Changing side chains on a minibinder for EspG1

The starting design is a 68-residue minibinder that lies against the ESX-1 secretion-associated protein EspG1, from Actinomycetes, using two helices and the loop between them. The structures and binding effects described here are model predictions, and experiments might show otherwise.

Target: MTIIDRPLRMPRSVFLALWHGADLGKAPVVVEDTPMYLTEEGAAERAKRTRELLNELGEAADALRGTLKLLATARHEVYGWTDFGTHQEDNGAILVAATKPDAVRLITDAEFVQLDPVSPDELAACLVMAMPECPPAAVRVMRINREYYDNGGADPLAEEGGEADELRYLMRVPRDAVHQLHAAVRDGRGERRYSSPLSVIDLSGRGRVLSFQRTNGGEAQISVCPGNRASLIDAVNRALASLR

Starting design: MLSIDEIYRSLLSFVFYLPEDPDEWLEFRSKINRLIKEYKNADDKERKKLLKKMTKEIKKFYKKNVKK

Backbone model:
């Protein structure tokens, strides 16, 4: 199977038209596949743009088709999306899909899809390096019992009371953006399994925080740490490894 | 009934209590985002209806995933 060998960018509507024309089933989860209600003029313009792209690609059109098939069948995926709240037009998503020896990164927003050939050995880095930039917050690593966090620290004997109060304070800081990251795998039968979510929170004036939840001894714990790139890459790699 | 600003803040609030299935979150998020787009183009009467609908969807999602 041959995939594209250089970056390719197209309108999102053209990507979805190519996807559905190739009969590949459901589009990648990060590409919002809303029903396309177009006027006759809009449908004609989309068809024109699609023909123009395929004509420009020439022989590389087969590589694009191979790239779409990779996206539909990839054995390993890492992906995420970003919400900016009131700046909804800036929302975007990233998917990195791989079946060795090939990998492709899909970056999308409200208007466009970009496809980048990438290394199948660097999935988490490819995801994290494409995220909007934000410096890490100056927060310490915290592990907090979820029940104590939810209950406002009412138990005066709880050793976690100070960290829970600190986290509650931090969670009241306005958020510039929230990102959610996942890993997924497909088995030999095409069955998809996915990791628990990783939350990445861009706090206004404070920076980026990584948060996730784990069950330890039957009790849920909230983990919080600075959201530097290395910590995000490590967390995504661990999420992918958990699916083996 | 939530204001439009409270709806925006609600979308950013789900950080510890996300569904295990990412498609469930995406479907909820997409529905609210579509309603926000309709809200932006609506008159005052329709805006009130849209806020009520978005509030209902947010409370339903919250109850399912946060309060159980």
């Amino acid at each position: 199977m041959t995939i594209i060998d250089r970056p390719l960018r197209m309108p999102r509507s053209v990507f979805l038209a190519l996807w559905h024309g190739a009969d590949l089933g459901k589009a990648p989860v990060v590409v919002e596949d809303t029903p396309m209600y177009l006027t006759e003029e809009g449908a004609a313009e989309r068809a024109k743009r699609t023909r123009e792209l395929l004509n420009e690609l020439g022989e590389a059109a087969d590589a694009l088709r191979g790239t779409l098939k990779l996206l539909a069948t990839a054995r390993h995926e890492v992906y995420g999306w970003t919400d900016f709240g009131t700046h909804q037009e800036d929302n975007g998503a990233i998917l990195v899909a791989a079946t060795k020896p090939d990998a492709v990164r899909l970056i999308t927003d409200a208007e466009f899809v970009q496809l980048d050939p990438v290394s199948p050995d660097e999935l988490a880095a490819c995801l994290v390096m494409a995220m909007p930039e934000c410096p890490p917050a100056a927060v310490r690593v915290m592990r907090i019992n979820r029940e104590y966090y939810d209950n406002g620290g009412a138990d005066p004997l709880a050793e976690e009371g100070g960290e829970a109060d600190e986290l509650r304070y931090l969670m009241r800081v306005p958020r510039d953006a929230v990102h959610q990251l996942h890993a997924a795998v497909r088995d030999g039968r095409g069955e998809r399994r996915y990791s628990s979510p990783l939350s990445v929170i861009d706090l206004s004036g404070r920076g980026r925080v990584l948060s996730f939840q784990r069950t330890n001894g039957g009790e849920a714990q909230i983990s919080v740490c600075p959201g530097n790139r290395a910590s995000l890459i490590d967390a995504v790699n661990r999420a992918l490894a958990s699916l083996r | 009934m939530l204001s439009i600003d409270e709806i925006y803040r609600s979308l950013l609030s789900f950080v510890f209590y996300l569904p295990e299935d990412p498609d469930e979150w995406l479907e909820f998020r997409s529905k609210i985002n579509r309603l926000i787009k309709e809200y932006k183009n609506a008159d005052d009467k329709e805006r009130k209806k849209l806020l009520k609908k978005m509030t209902k969807e947010i409370k339903k999602f919250y109850k399912k995933n946060v309060k159980k």

From the binder's first helix, L12 rests against target D83, G85, R175 and V178. The loop follows, with backbone hydrogen bonds from F14 and V15 to target Q180 and S199. On the second helix, P22, W25 and R29 gather around target W81. Each mutant is built on the best design so far, called the reference, and compared with it.

The mutant with L12E and V15L is predicted to bind worse. Glutamate forms a salt bridge with target R175 but gives up the leucine's other partners, while L15 keeps the contacts valine had. That points toward position 12, though the pair cannot separate the effects.

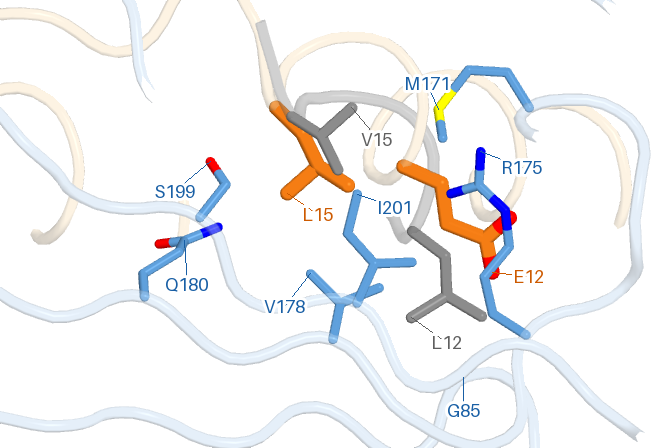
V15L and L12E near target R175, V178 and I201, with old side chains gray, new ones orange and target residues blue. Each close-up shows one of several predicted models, with close polar atoms joined by dashes; the text goes by what most predictions agree on, which may be fewer bonds.

F16L with Y17D is predicted to bind better, and becomes the reference. Leucine loses target L167 but still fits against Y149, M171 and I222. Aspartate trades the tyrosine's hydrogen bond to target D150 for a salt bridge with R146. The charge pairing is a plausible benefit, but either substitution could be responsible.

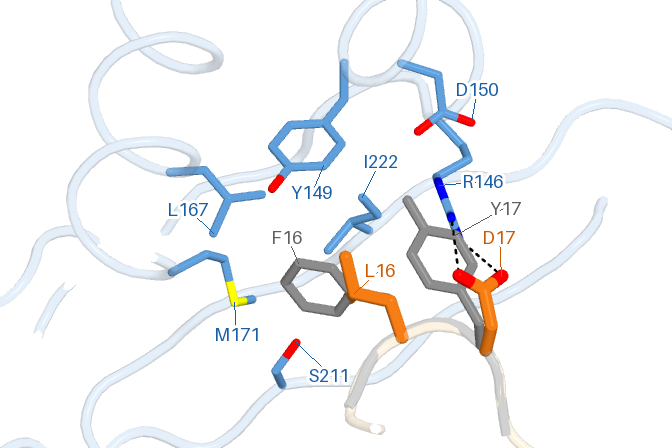
F16L and Y17D with target R146, Y149, D150, M171 and I222.

Combining L12E and I36L gives worse predicted binding. L36 touches target Q88 just as isoleucine did. E12 stays with target R175 but lets go of D83, G85, A177 and V178, so the loss of nonpolar contact there is the likelier cause.

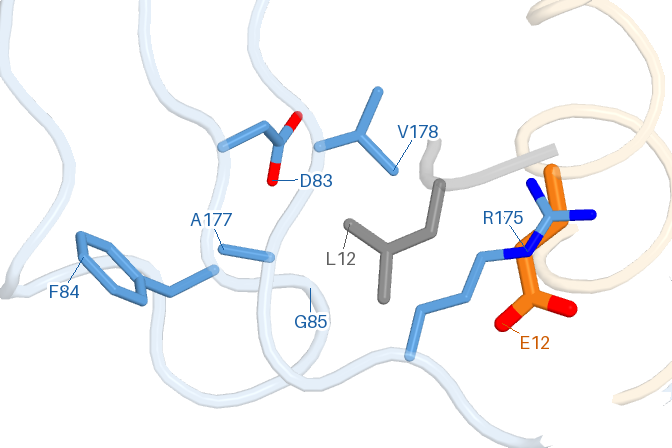
L12E beside target D83, G85, R175, A177 and V178.

With L12Y and P22T, the design is predicted to bind far worse. It cannot be placed reliably on the target, so there are no new contacts to interpret. Both substitutions disturb well-surrounded residues: L12, and the proline that sat against target W81, H182 and Y194.

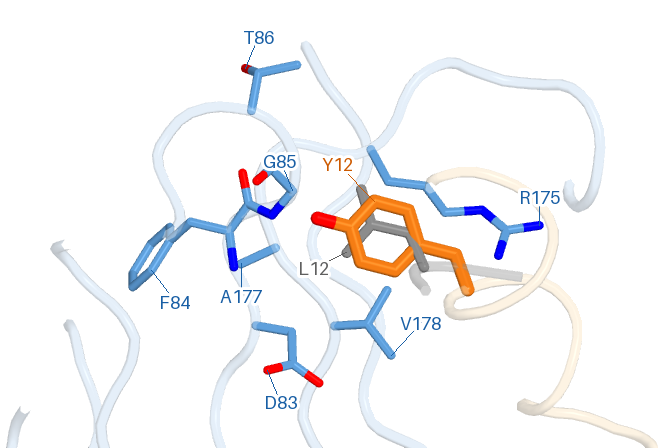
L12Y with target D83, G85, R175 and V178.

V15A plus L16I is predicted to bind far worse. Alanine keeps the backbone bond to target S199 and still touches I201, but no longer reaches M171, R175 or V178. Isoleucine gains a backbone bond to target R146 and loses I222. Together they probably leave this largely hydrophobic patch underfilled.

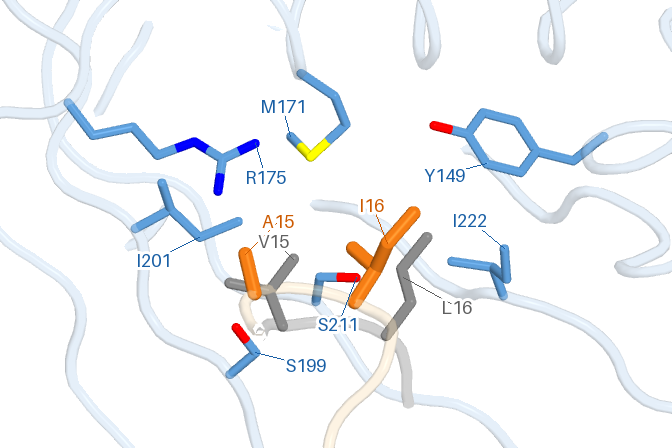
L16I and V15A among target Y149, M171, R175, I201 and I222.

For L12A with S13D, predicted binding is worse. Position 13 only grazes target R175, whether as serine or aspartate. Alanine retains just R175 of the leucine's partners, suggesting that a methyl group is too small to span this site.

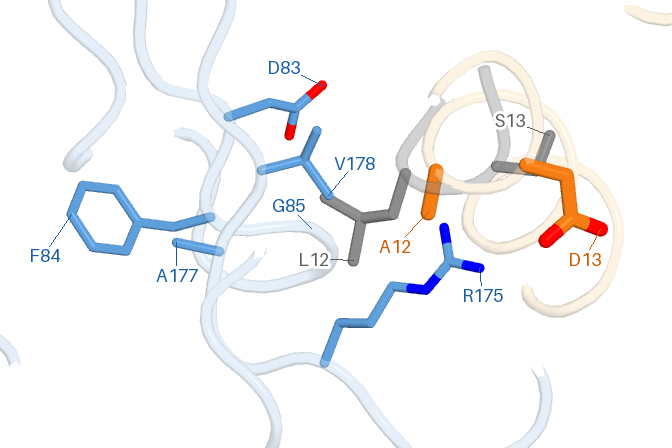
L12A and S13D near target D83, R175, A177 and V178.

The P22R and R29W mutant is predicted to bind worse. R22 hydrogen-bonds to target Y79, but leaves W81 and brings its positive charge close to R192. W29 still contacts target W81 and D83, without the salt bridge to D83. Either change in charge could be costly.

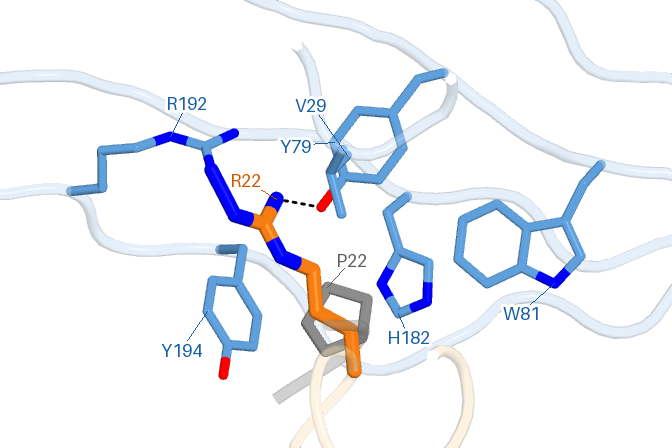
P22R among target Y79, W81, H182, R192 and Y194.

L26Q alone is predicted to bind better and is carried forward. Leucine lay against target V29 and W81; glutamine stays against W81 and adds a hydrogen bond to it. Nearby, binder S30 and R34 pick up target E32, the latter through a salt bridge. The site seems to suit an amide that can both make contact and hydrogen-bond.

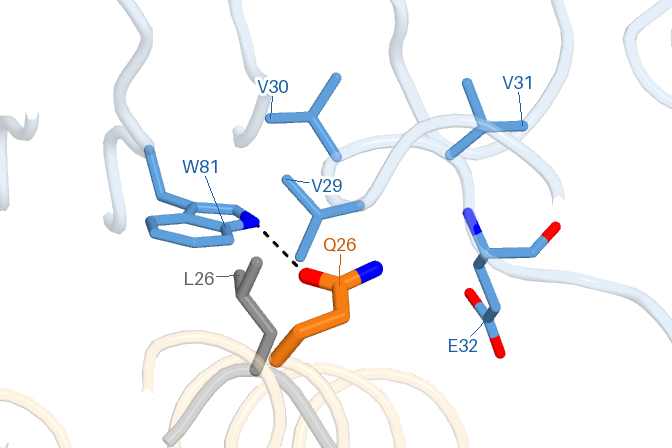
L26Q with target V29, E32 and W81.

Pairing L12H with L18G yields a design predicted to bind far worse. Histidine keeps much of the leucine's surroundings and adds hydrogen bonds to target D83 and G85. Glycine loses target Q180 and S199 and only brushes P197. The missing side chain and a floppier loop may outweigh the new bonds, although histidine could carry its own cost.

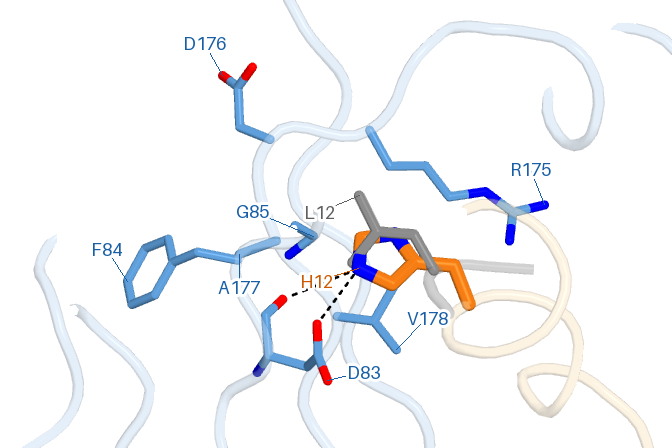
L12H beside target D83, G85, R175 and V178.

On its own, L12E is predicted to bind worse. The backbone bond and contact with target R175 survive, while D83, G85 and V178 are lost. This isolates the glutamate as harmful, probably because a carboxylate replaces a nonpolar surface and sits near the acidic D83.

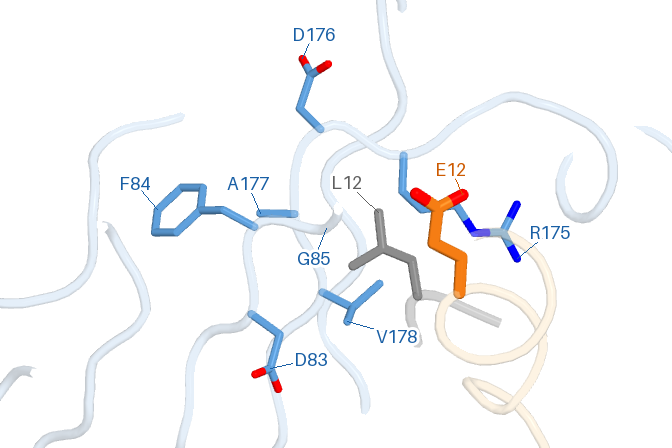
L12E with target D83, G85, R175 and V178.

L18V together with K37R is predicted to bind better, and both join the reference. Valine drops target S199 but keeps Q180 and P197. Where lysine had no consistent partner, R37 forms a salt bridge with target E32 and touches A110, despite approaching the positive target R12. That added reach may explain the gain, but neither substitution is tested alone.

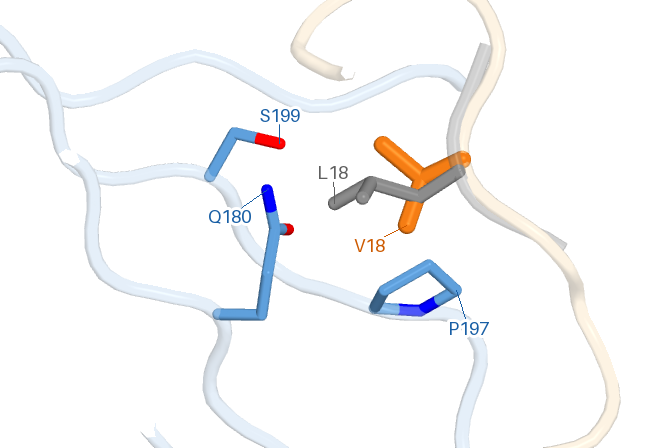
L18V next to target Q180, P197 and S199.

The mutant carrying E20L and Q26R is predicted to bind far worse. L20 exchanges a hydrogen bond to target S196 for contact with P197. R26 keeps only target V29, losing V30 and W81, hydrogen bond included. Binder R29 and N33 also lose hydrogen bonds, hinting that the second helix sits less well.

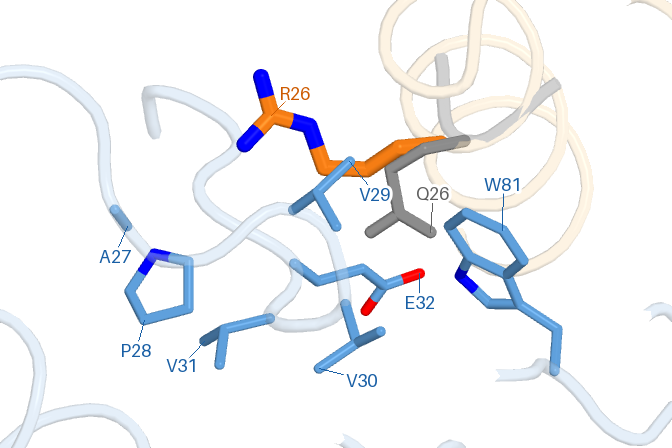
Q26R near target V29, V30 and W81.

S30F and R34W together lead to worse predicted binding. Phenylalanine adds target V31 to the serine's contact with E32, while tryptophan leaves target T34 and hardly meets E32. Binder R29 and N33 again lose hydrogen bonds, so the large rings may unsettle the helix at this polar edge.

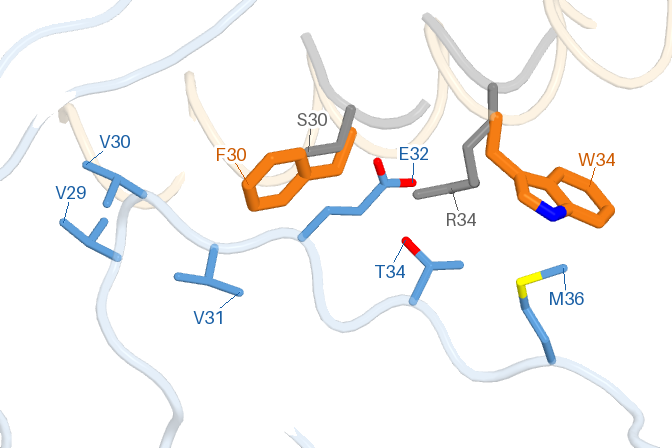
S30F and R34W alongside target V31, E32 and T34.

L12V with N33L is predicted to bind about the same, so the reference stays. Valine touches target D83, F84, G85 and V178 and preserves the backbone bond to R175. L33 gives up a hydrogen bond to target N91. Both changes appear tolerable, unless their effects cancel.

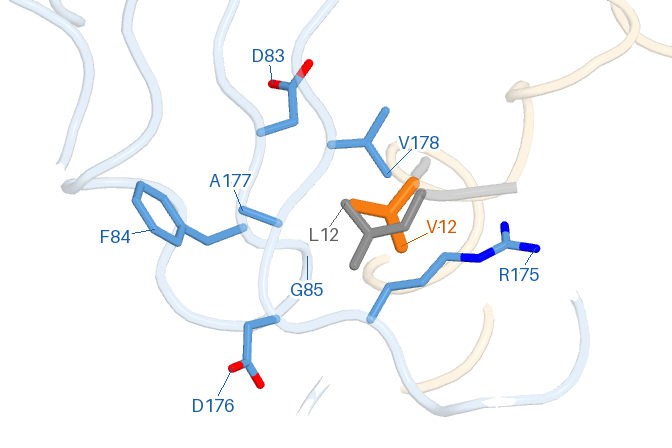
L12V among target D83, F84, G85, R175 and V178.

With P19I and E20Y, the design is predicted to bind worse. Position 19 makes little contact either way, and Y20 moves the hydrogen bond from target S196 to Q180. Binder V18, W25 and Q26 each lose a partner, perhaps because tyrosine intrudes or the loop shifts without its proline.

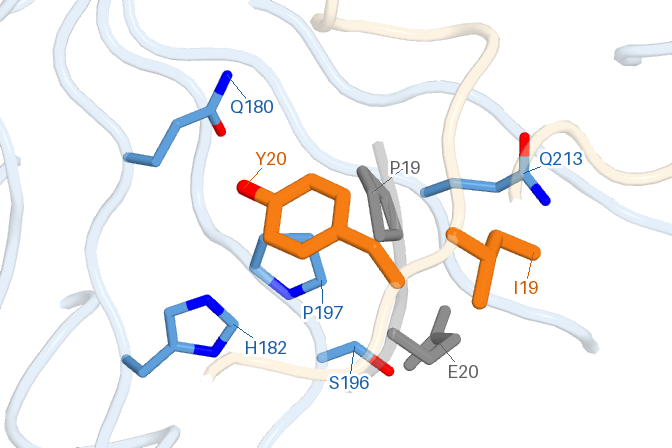
E20Y and P19I near target Q180, S196, P197 and Q213.

Y8L plus P22F is predicted to bind far worse. Position 8 moves from target Q88 to G85 and T86. F22 keeps all the proline's partners, adding target V29 and a backbone bond to Y194, while binder R29 loses some of its hold on target T82 and D83. The bulky ring might displace the helix, but the contacts do not clearly account for so large a drop.

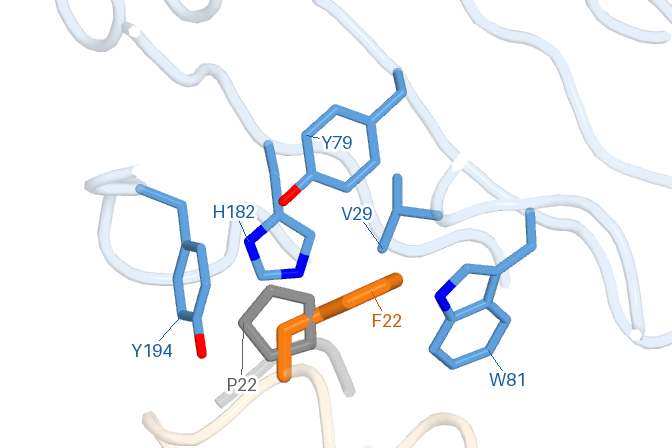
P22F with target V29, Y79, W81, H182 and Y194.

The best design overall carries F16L, Y17D, L18V, L26Q and K37R. It is predicted to bind far better than the start, and its interface is modelled with confidence.

Final design: MLSIDEIYRSLLSFVLDVPEDPDEWQEFRSKINRLIREYKNADDKERKKLLKKMTKEIKKFYKKNVKK

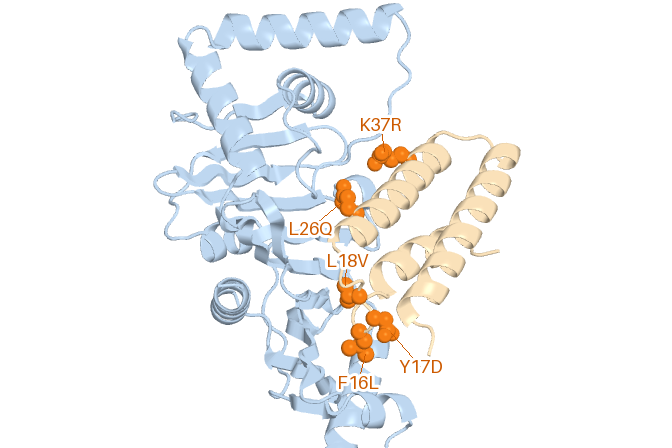
The final complex, with the target pale blue, the binder pale orange and side chains that differ from the start as orange spheres.

For this target, the predictions favor medium-sized nonpolar side chains along the end of the first helix and the loop. Binder position 12 suits leucine, or possibly valine, near target D83 and V178. V15 and L16 cover the patch around target M171, I201 and I222, and V18 lies against Q180 and P197. Loop backbone bonds to target Q180, S199 and R146 accompany these contacts, with the acidic D17 paired to R146.

On the second helix, the predictions favor P22, W25 and the hydrogen-bonding Q26 around target W81, with arginines at binder positions 29 and 37 facing target D83 and E32. The clearest thing to avoid is glutamate at position 12. Paired substitutions also caution against shrinking position 12 or 15 to alanine or 18 to glycine, replacing P22, putting arginine at 26, and placing large aromatic rings at 30 and 34.